The target is the ATP-dependent dethiobiotin synthetase BioD.

Target sequence: MKEFFITGTDTDAGKTHVTSLLLKLLAQHKKQAIGFKPLASGCEMAFDQLVNADALILMESATVSAKYDIINPFAFAPAIAPHIAAEQAGVTITADKLSSAYKNVKQQGADYILTEGAGGWALPISNTDYLYNWVKAEQLPVILVVGMKLGCLNHALLTAAHMQSMGINCIGWIANQVDPNMDEYQANLDSLKLRLPFPILAISPYSEQTPKLQIYKTLLENFALNT

Starting minibinder sequence: MSKNKKKVKEIEIADPDKYGDDPPPGILYLAKKDGDAIEIIFYAKKSKVDEENLNAVRRLGDKLKKKMPGVESVSIEIVD

The two are predicted to dock like this:
């Protein structure tokens, strides 16, 4: 089984877009893959169920089907920080509850699990805990999605420093062009390649029609797609 | 009386090859593909349709159109 955690430099880095493309890459290689969105705020209440568009996108992109509640077990209606929404709903999110939900995903028959985070890397899940502590406890390899826009160098470098201080296994990063008009895009991309302590895995160019990853060999090796 | 028996909600991603054009029971999200074009269909039971539920599905559809490349249409099919 191959397991990956996809985090981002901020809420709008494009985690869902990149995770969807990774699931579709696995589907193109005829792999059994599932996406997991454990925490989501800003969900719509439809037919007595809280539903998140990011979770639906992951479910559409996956080759293994599962019930919605398996894919998105912690769903909240308000479009606010997940730990605040959880408190308002009287729900306690813990690493143990996240691990129990993850065990249910592992039982769905997939060979690949791609877990999408919420917000940025340092996401609180309670007054005393962060999602990254669960990621470390599960020993998940991490992929950092860098939303290429003004300010991304600071966010990416600080995120990388925190990951290194915790001994997180970050296998690399993906440049996601969230702004088609970013000034000096290539210069910023080159600066990140030089400064980040882990390899670039892919580039996701801005596209409204047929999005695809420009894939580096290291991504194929980590996904066992080049054997 | 089991307090948990009636809380199960059914939103599943349908495999088009499994269901064809027939909707499964309950509410369902379906993405049909024709080449690069995507049609999103939410199936809703007539007995559970009201304005609040329809508006929630429309907002979900709008978010999906914004985030999923190739989505040409989003529709709600009301079924018995």
């Amino acid at each position: 089984m191959k397991e990956f955690f996809i985090t981002g430099t901020d809420t709008d880095a494009g985690k869902t877009h990149v995770t969807s493309l990774l699931l579709k890459l696995l589907a193109q290689h005829k792999k059994q893959a599932i996406g997991f969105k454990p925490l989501a705020s800003g969900c719509e209440m439809a037919f007595d169920q809280l539903v998140n568009a990011d979770a639906l996108i992951l479910m559409e992109s996956a080759t293994v089907s599962a019930k919605y509640d398996i894919i998105n077990p912690f769903a909240f209606a308000p479009a606010i920080a997940p730990h605040i929404a959880a408190e308002q709903a009287g729900v306690t999110i813990t690493a143990d509850k996240l691990s129990s939900a993850y065990k249910n995903v592992k039982q769905q028959g997939a060979d690949y699990i791609l877990t999408e985070g919420a917000g940025g890397w340092a996401l609180p899940i309670s007054n005393t805990d962060y999602l990254y502590n669960w990621v470390k406890a599960e020993q998940l390899p991490v992929i950092l999605v860098v939303g290429m826009k003004l300010g991304c160098l600071n966010h990416a470098l600080l995120t990388a420093a925190h990951m290194q201080s915790m001994g997180i296994n970050c296998i690399g990063w993906i440049a996601n062009q969230v702004d088609p008009n970013m000034d000096e895009y290539q210069a910023n991309l080159d600066s990140l390649k030089l400064r980040l302590p882990f390899p670039i895995l892919a580039i996701s160019p801005y596209s409204e029609q047929t999005p695809k990853l420009q894939i580096y060999k290291t991504l194929l090796e980590n996904f066992a797609l080049n054997t | 009386m089991s307090k948990n028996k009636k809380k199960v909600k059914e939103i599943e991603i349908a495999d088009p090859d499994k269901y064809g054009d027939d909707p499964p029971p309950g509410i369902l999200y379906l993405a049909k593909k024709d080449g690069d074009a995507i049609e999103i269909i939410f199936y809703a039971k007539k007995s559970k349709v009201d304005e609040e539920n329809l508006n929630a599905v429309r907002r979900l559809g709008d978010k999906l159109k914004k985030k999923m490349p190739g989505v040409e249409s989003v529709s709600i099919e009301i079924v018995d």

All structures and effects described here come from computational prediction rather than measurement, and real binding may differ.

The first mutant has valine in place of the binder's Ala56 and is expected to be a weaker binder than the starting design, which remains the template. Alanine on this helix touches only the target's Ala46, while valine also reaches Glu44 and Met45. A branched side chain may fit poorly here despite the added contact.

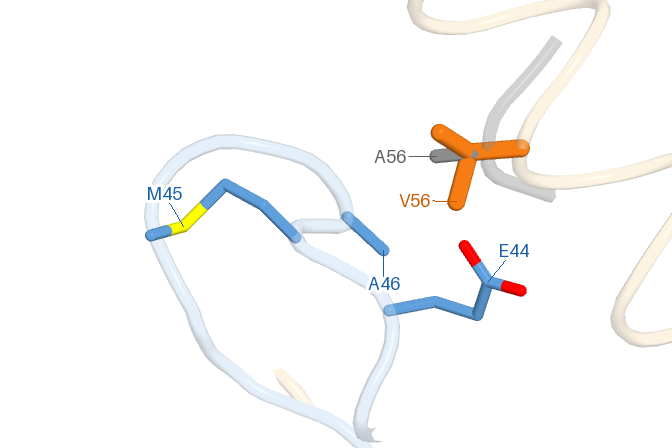
Valine in place of Ala56, with the old side chain gray, the new one orange and the target's Glu44, Met45 and Ala46 blue. In every panel, a dashed line is a polar contact in that particular model; the text goes by what most predictions agree on, which may be fewer bonds.

Methionine in place of the binder's Leu64 is predicted to be neutral and is not kept. Both helical side chains rest against the target's Ala53, Leu56 and Ile57, suggesting that either can cover this hydrophobic patch.

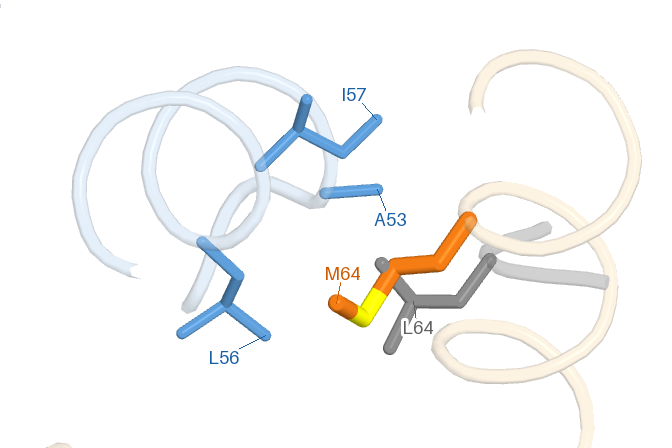
Methionine in place of Leu64, beside the target's Ala53, Leu56 and Ile57.

A mutant with asparagine in place of the binder's Asp36, methionine in place of Lys67 and valine in place of Met68 ranks lower than the template. Met67 reaches the target's Thr16 but cannot form lysine's salt bridge to Asp54. The shorter Val68 keeps the target's Ile57 and loses Glu60, while position 36 gives up only a marginal contact. The losses at 67 and 68 could each contribute.

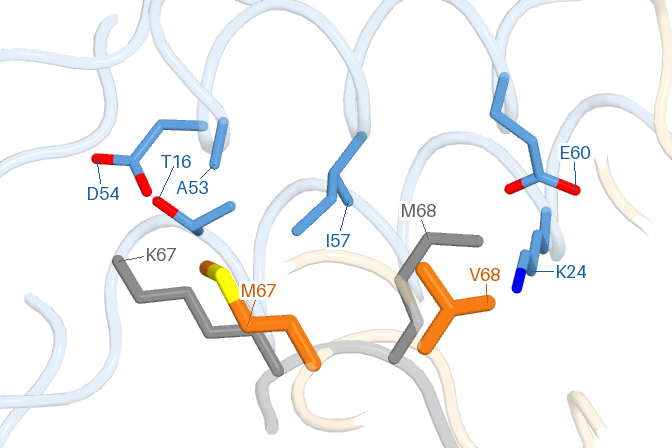
Methionine in place of Lys67 and valine in place of Met68, near the target's Asp54, Ile57 and Glu60.

With arginine in place of Tyr29, valine in place of Ala44 and glutamine in place of Lys63, the design is expected to be a stronger binder and becomes the template. Val44, in a loop, offers more hydrophobic surface to the target's Phe47. Arg29 loses tyrosine's contact with the target's Leu56, and Gln63 stays against Ala53 but gives up a salt bridge to Glu44 and a hydrogen bond to the Gly42 backbone. Elsewhere, the binder's Lys32 pairs with the target's Glu60 while approaching the like-charged Lys24. No single substitution can be credited.

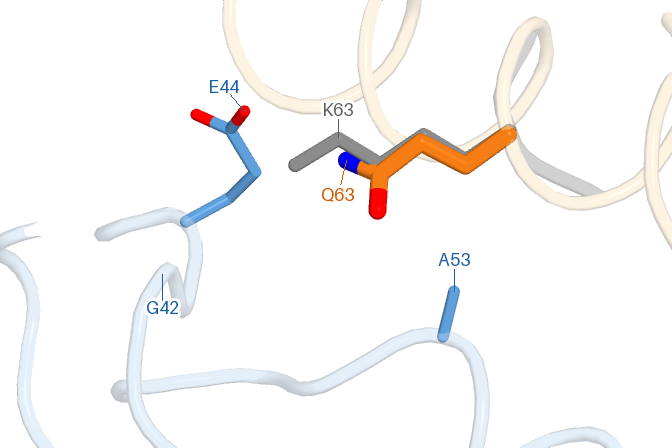
Glutamine in place of Lys63, with the target's Gly42, Glu44 and Ala53.

Leucine in place of the binder's Asp15, together with valine in place of Lys67, is computed to be unfavorable. Leu15 exchanges a possible repulsion from the target's Asp69 for contacts with Phe47 and Val51. Val67 touches the target's Thr16, His17 and Ile57, but the salt bridge to Asp54 is gone. Both mutants lacking this bridge fare worse, which suggests that it matters, though neither isolates it.

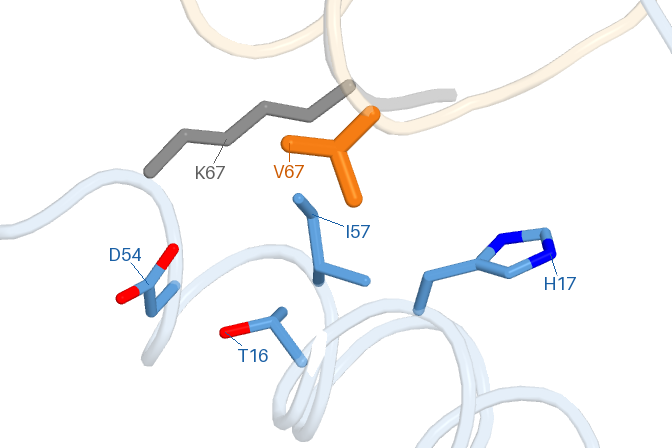
Valine in place of Lys67, among the target's Thr16, His17, Asp54 and Ile57.

Serine in place of the binder's Asn53 and glutamate in place of Gln63 leave the ranking about the same, and the template stands. Serine loses both the contact with the target's Phe47 and the hydrogen bond to its backbone, while Glu63 brings a negative charge near the target's Asp54. Both look costly, so the contacts do not explain the result.

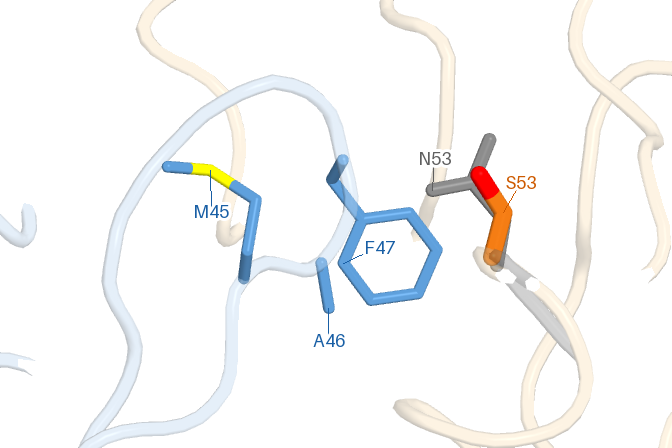
Serine in place of Asn53, near the target's Met45, Ala46 and Phe47.

Lysine in place of the binder's Val57, with serine in place of Met68, is predicted to be deleterious. Lys57 still meets the target's Phe47, but the binder's Val44 and Lys48 no longer do, so the long, charged side chain may disturb the packing around the ring. Ser68, like valine before it, keeps the target's Ile57 and loses Glu60. Either substitution could be responsible.

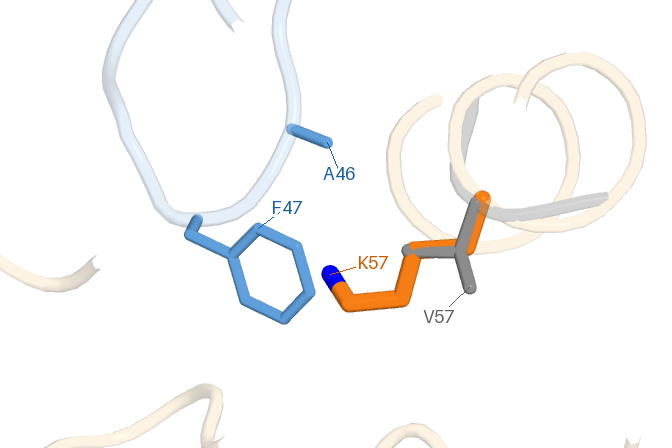
Lysine in place of Val57, beside the target's Ala46 and Phe47.

Lysine in place of the binder's Arg59 is computed to make little difference and is set aside. It still lies against the target's Glu44 but lacks arginine's salt bridge, so that exact pairing appears dispensable.

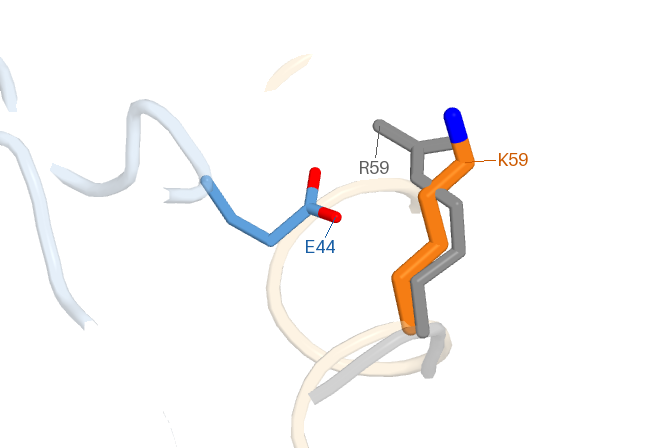
Lysine in place of Arg59, next to the target's Glu44.

The mutant with glutamine in place of the binder's Lys48 ranks level with the template, which is retained. Both loop residues lean on the target's Phe47, a contact that probably relies on their methylene groups more than on charge.

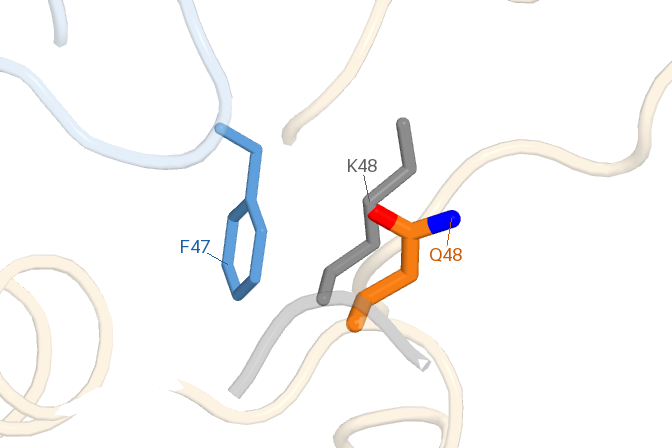
Glutamine in place of Lys48, next to the target's Phe47.

Histidine in place of Glu12, on the binder's first strand, is predicted to be beneficial and is carried forward. Glutamate only grazes the target's Met59 and Tyr68, and histidine grazes Tyr68 alone, so direct contacts offer little explanation. The effect may be indirect: the binder's Ile13 and Pro25 now reach the target's Phe47, and its Lys32 leaves both the like-charged Lys24 and its salt-bridge partner Glu60.

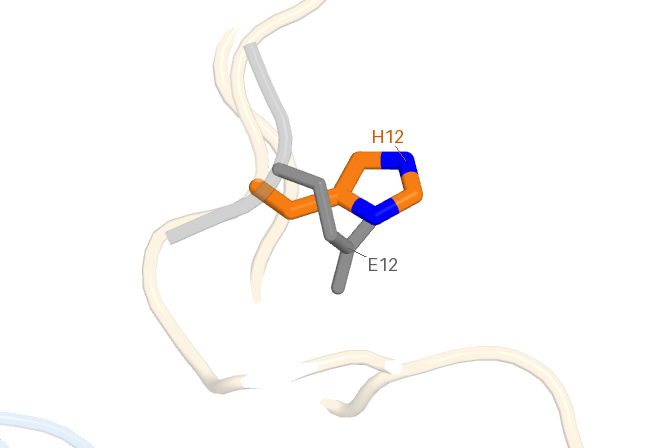
Histidine in place of Glu12, with no target residue close enough to be drawn.

A mutant carrying glutamine in place of Asp15 and serine in place of Gly70 is expected to be a weaker binder. In the current template, the binder's Asp15 forms a salt bridge with the target's Lys67, and Gly70 makes a backbone hydrogen bond with the target's Glu208. Both loop contacts disappear, as does the bridge from the binder's Asp17 to the same lysine. Serine may also disfavor a backbone shape that glycine allows, but the two effects cannot be separated.

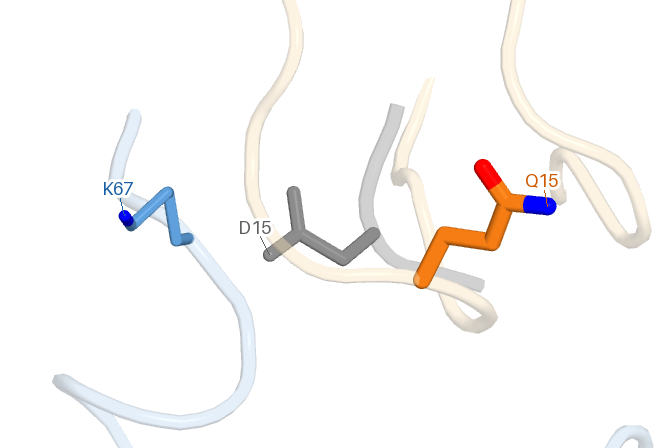
Glutamine in place of Asp15, with the target's Lys67.

Lysine in place of the binder's Glu52 is predicted to be neutral and is not adopted. Glutamate has no consistent target partner and lysine only brushes Met45, which probably explains why this helical position tolerates a reversal of charge.

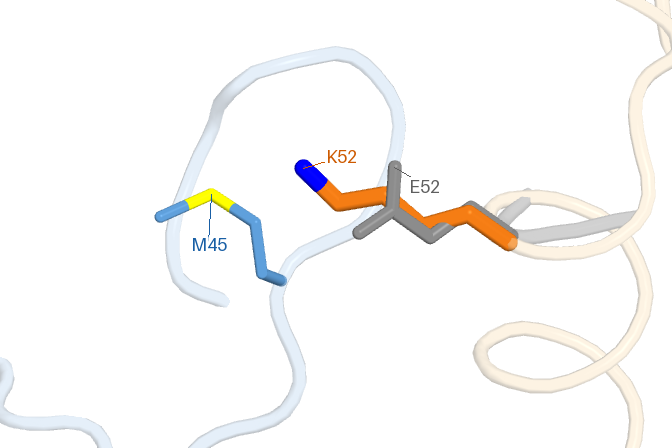
Lysine in place of Glu52, near the target's Met45.

With isoleucine in place of the binder's Gly26 and aspartate in place of Asn55, the mutant ranks higher and becomes the template. Isoleucine on the second strand lies against the target's Phe47, which glycine hardly reaches. The binder's Phe42 also joins that ring as Ile13 and Pro25 leave it, and its Ile38 meets the target's Glu60. Position 55 has no lasting target contact in either form, so better packing around Phe47 is a plausible cause, though it is not isolated.

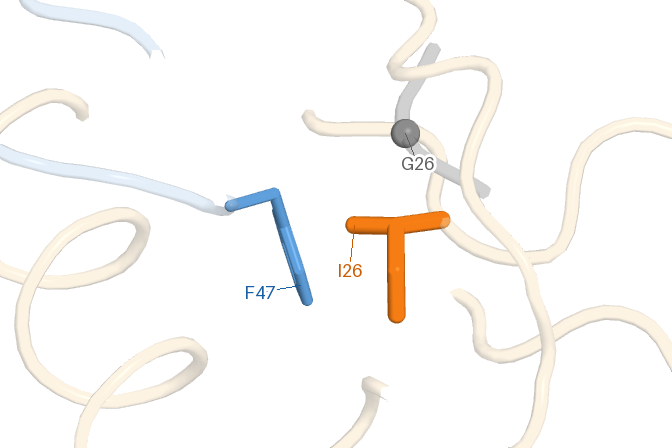
Isoleucine in place of Gly26, beside the target's Phe47, with the old binder laid onto the new pose.

Asparagine in place of the binder's Asp50 is computed to have no clear effect, and the template is unchanged. Neither loop residue engages the target consistently, and small contact shifts elsewhere seem to balance out.

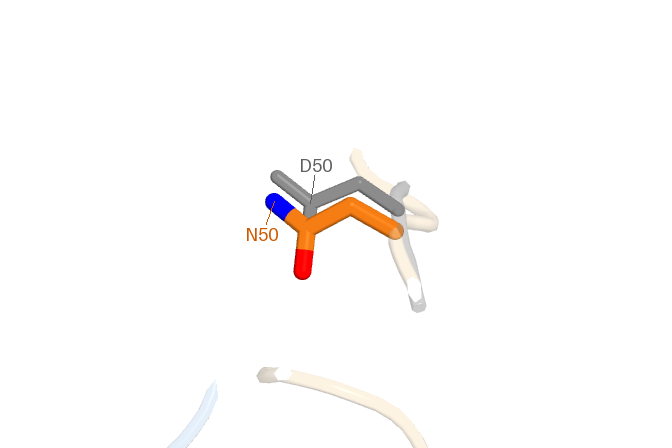
Asparagine in place of Asp50, with no target residue close enough to be drawn.

Valine in place of the binder's Pro23 ranks about equal to the template and is dropped. This loop position has no regular target contact before or after, and proline's rigidity appears unnecessary.

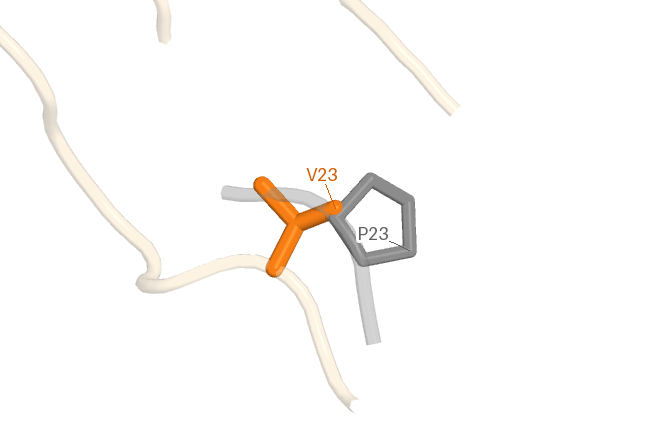
Valine in place of Pro23, with the old binder laid onto the new pose and no target residue close enough to be drawn.

Serine in place of the binder's Asn53, now on its own, is computed to be unfavorable. It keeps the contact and backbone hydrogen bond with the target's Phe47 and adds Ala46, while the shifts elsewhere resemble those of the two preceding mutants, so the contacts give no clear reason. Since serine was tolerated alongside Glu63 in an earlier template, the preference for asparagine may depend on context.

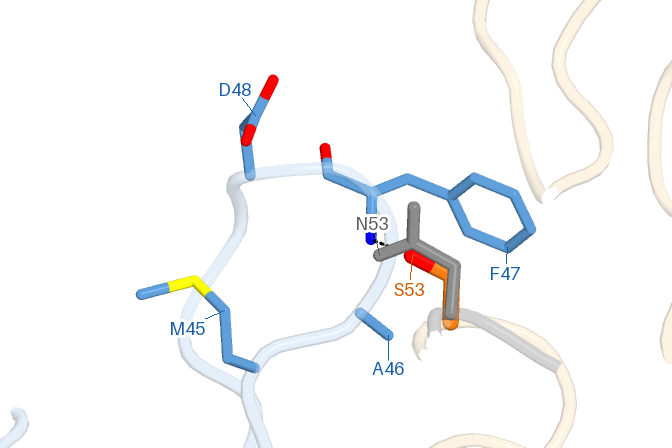
Serine in place of Asn53, with the target's Met45, Ala46, Phe47 and Asp48.

Tryptophan in place of the binder's Phe42 is predicted to be neutral, so phenylalanine stays. The larger ring on the third strand still meets the target's Phe47 and extends to Ala46, suggesting room for extra bulk but little reward for it.

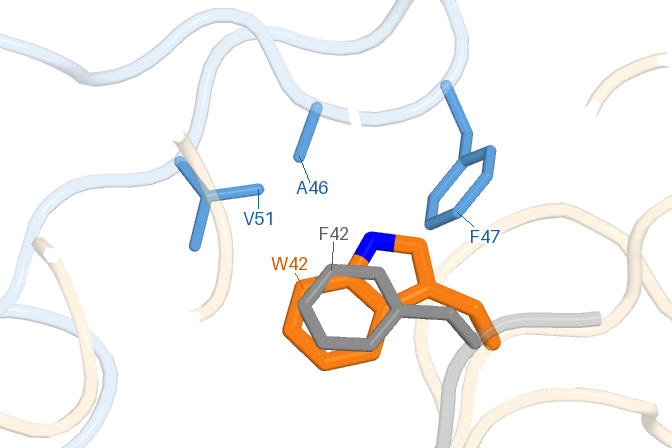
Tryptophan in place of Phe42, near the target's Ala46, Phe47 and Val51.

A mutant with valine in place of both Pro23 and Pro25, and glutamate in place of Lys33, ranks about the same as the template and is not kept. Neither proline nor valine holds a target contact, and the binder's residue 33 only skims the target's Gln209 with either charge. All three loop positions appear peripheral.

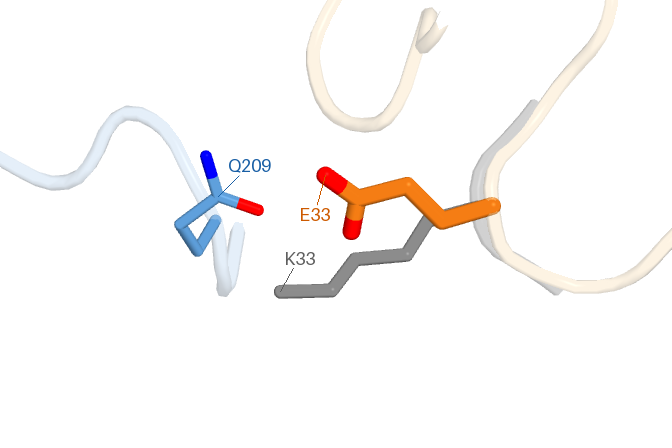
Glutamate in place of Lys33, near the target's Gln209.

The best design carries His12, Ile26, Arg29, Val44, Asp55 and Gln63. It ranks far higher than the starting design, and its interface is predicted with confidence.

Final sequence: MSKNKKKVKEIHIADPDKYGDDPPPIILRLAKKDGDAIEIIFYVKKSKVDEENLDAVRRLGDQLKKKMPGVESVSIEIVD

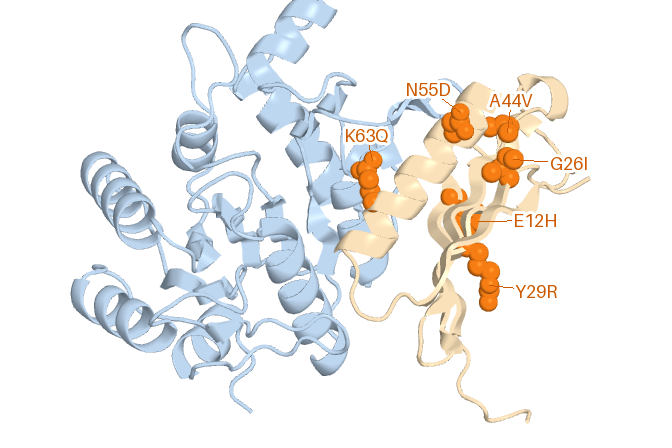
The whole final complex, with the target pale blue, the binder pale orange and the side chains that differ from the start as orange spheres.

Against this target, the predictions favor enclosing the loop residue Phe47 with hydrophobic side chains: the binder's Ile26, Val44, Val57 and an aromatic residue at 42, with Asn53 hydrogen bonding to the Phe47 backbone. Along the binder's helix, they favor a small alanine at 56 against the target's Ala46, and leucine or methionine at 64 against Ala53, Leu56 and Ile57. The unvaried Leu60 covers the target's Val51, while Ile11 and Ile13 on the first strand meet Met59 and Tyr68, respectively.

Around these contacts, the favored binder has Lys67 paired with the target's Asp54, a long Met68 spanning Ile57 and Glu60, and Gly70 bonded to the Glu208 backbone. It also keeps Asp15, and prefers histidine to glutamate at 12 for reasons that remain unclear. Binder positions 23, 48, 50, 52 and 59 tolerate the changes tried. The predictions argue against valine at 56 and, in the final context, serine at 53. With less certainty, since these substitutions come only in combinations, they also disfavor lysine at 57, a hydrophobic residue at 67, a shorter side chain at 68, and loss of Asp15 or Gly70.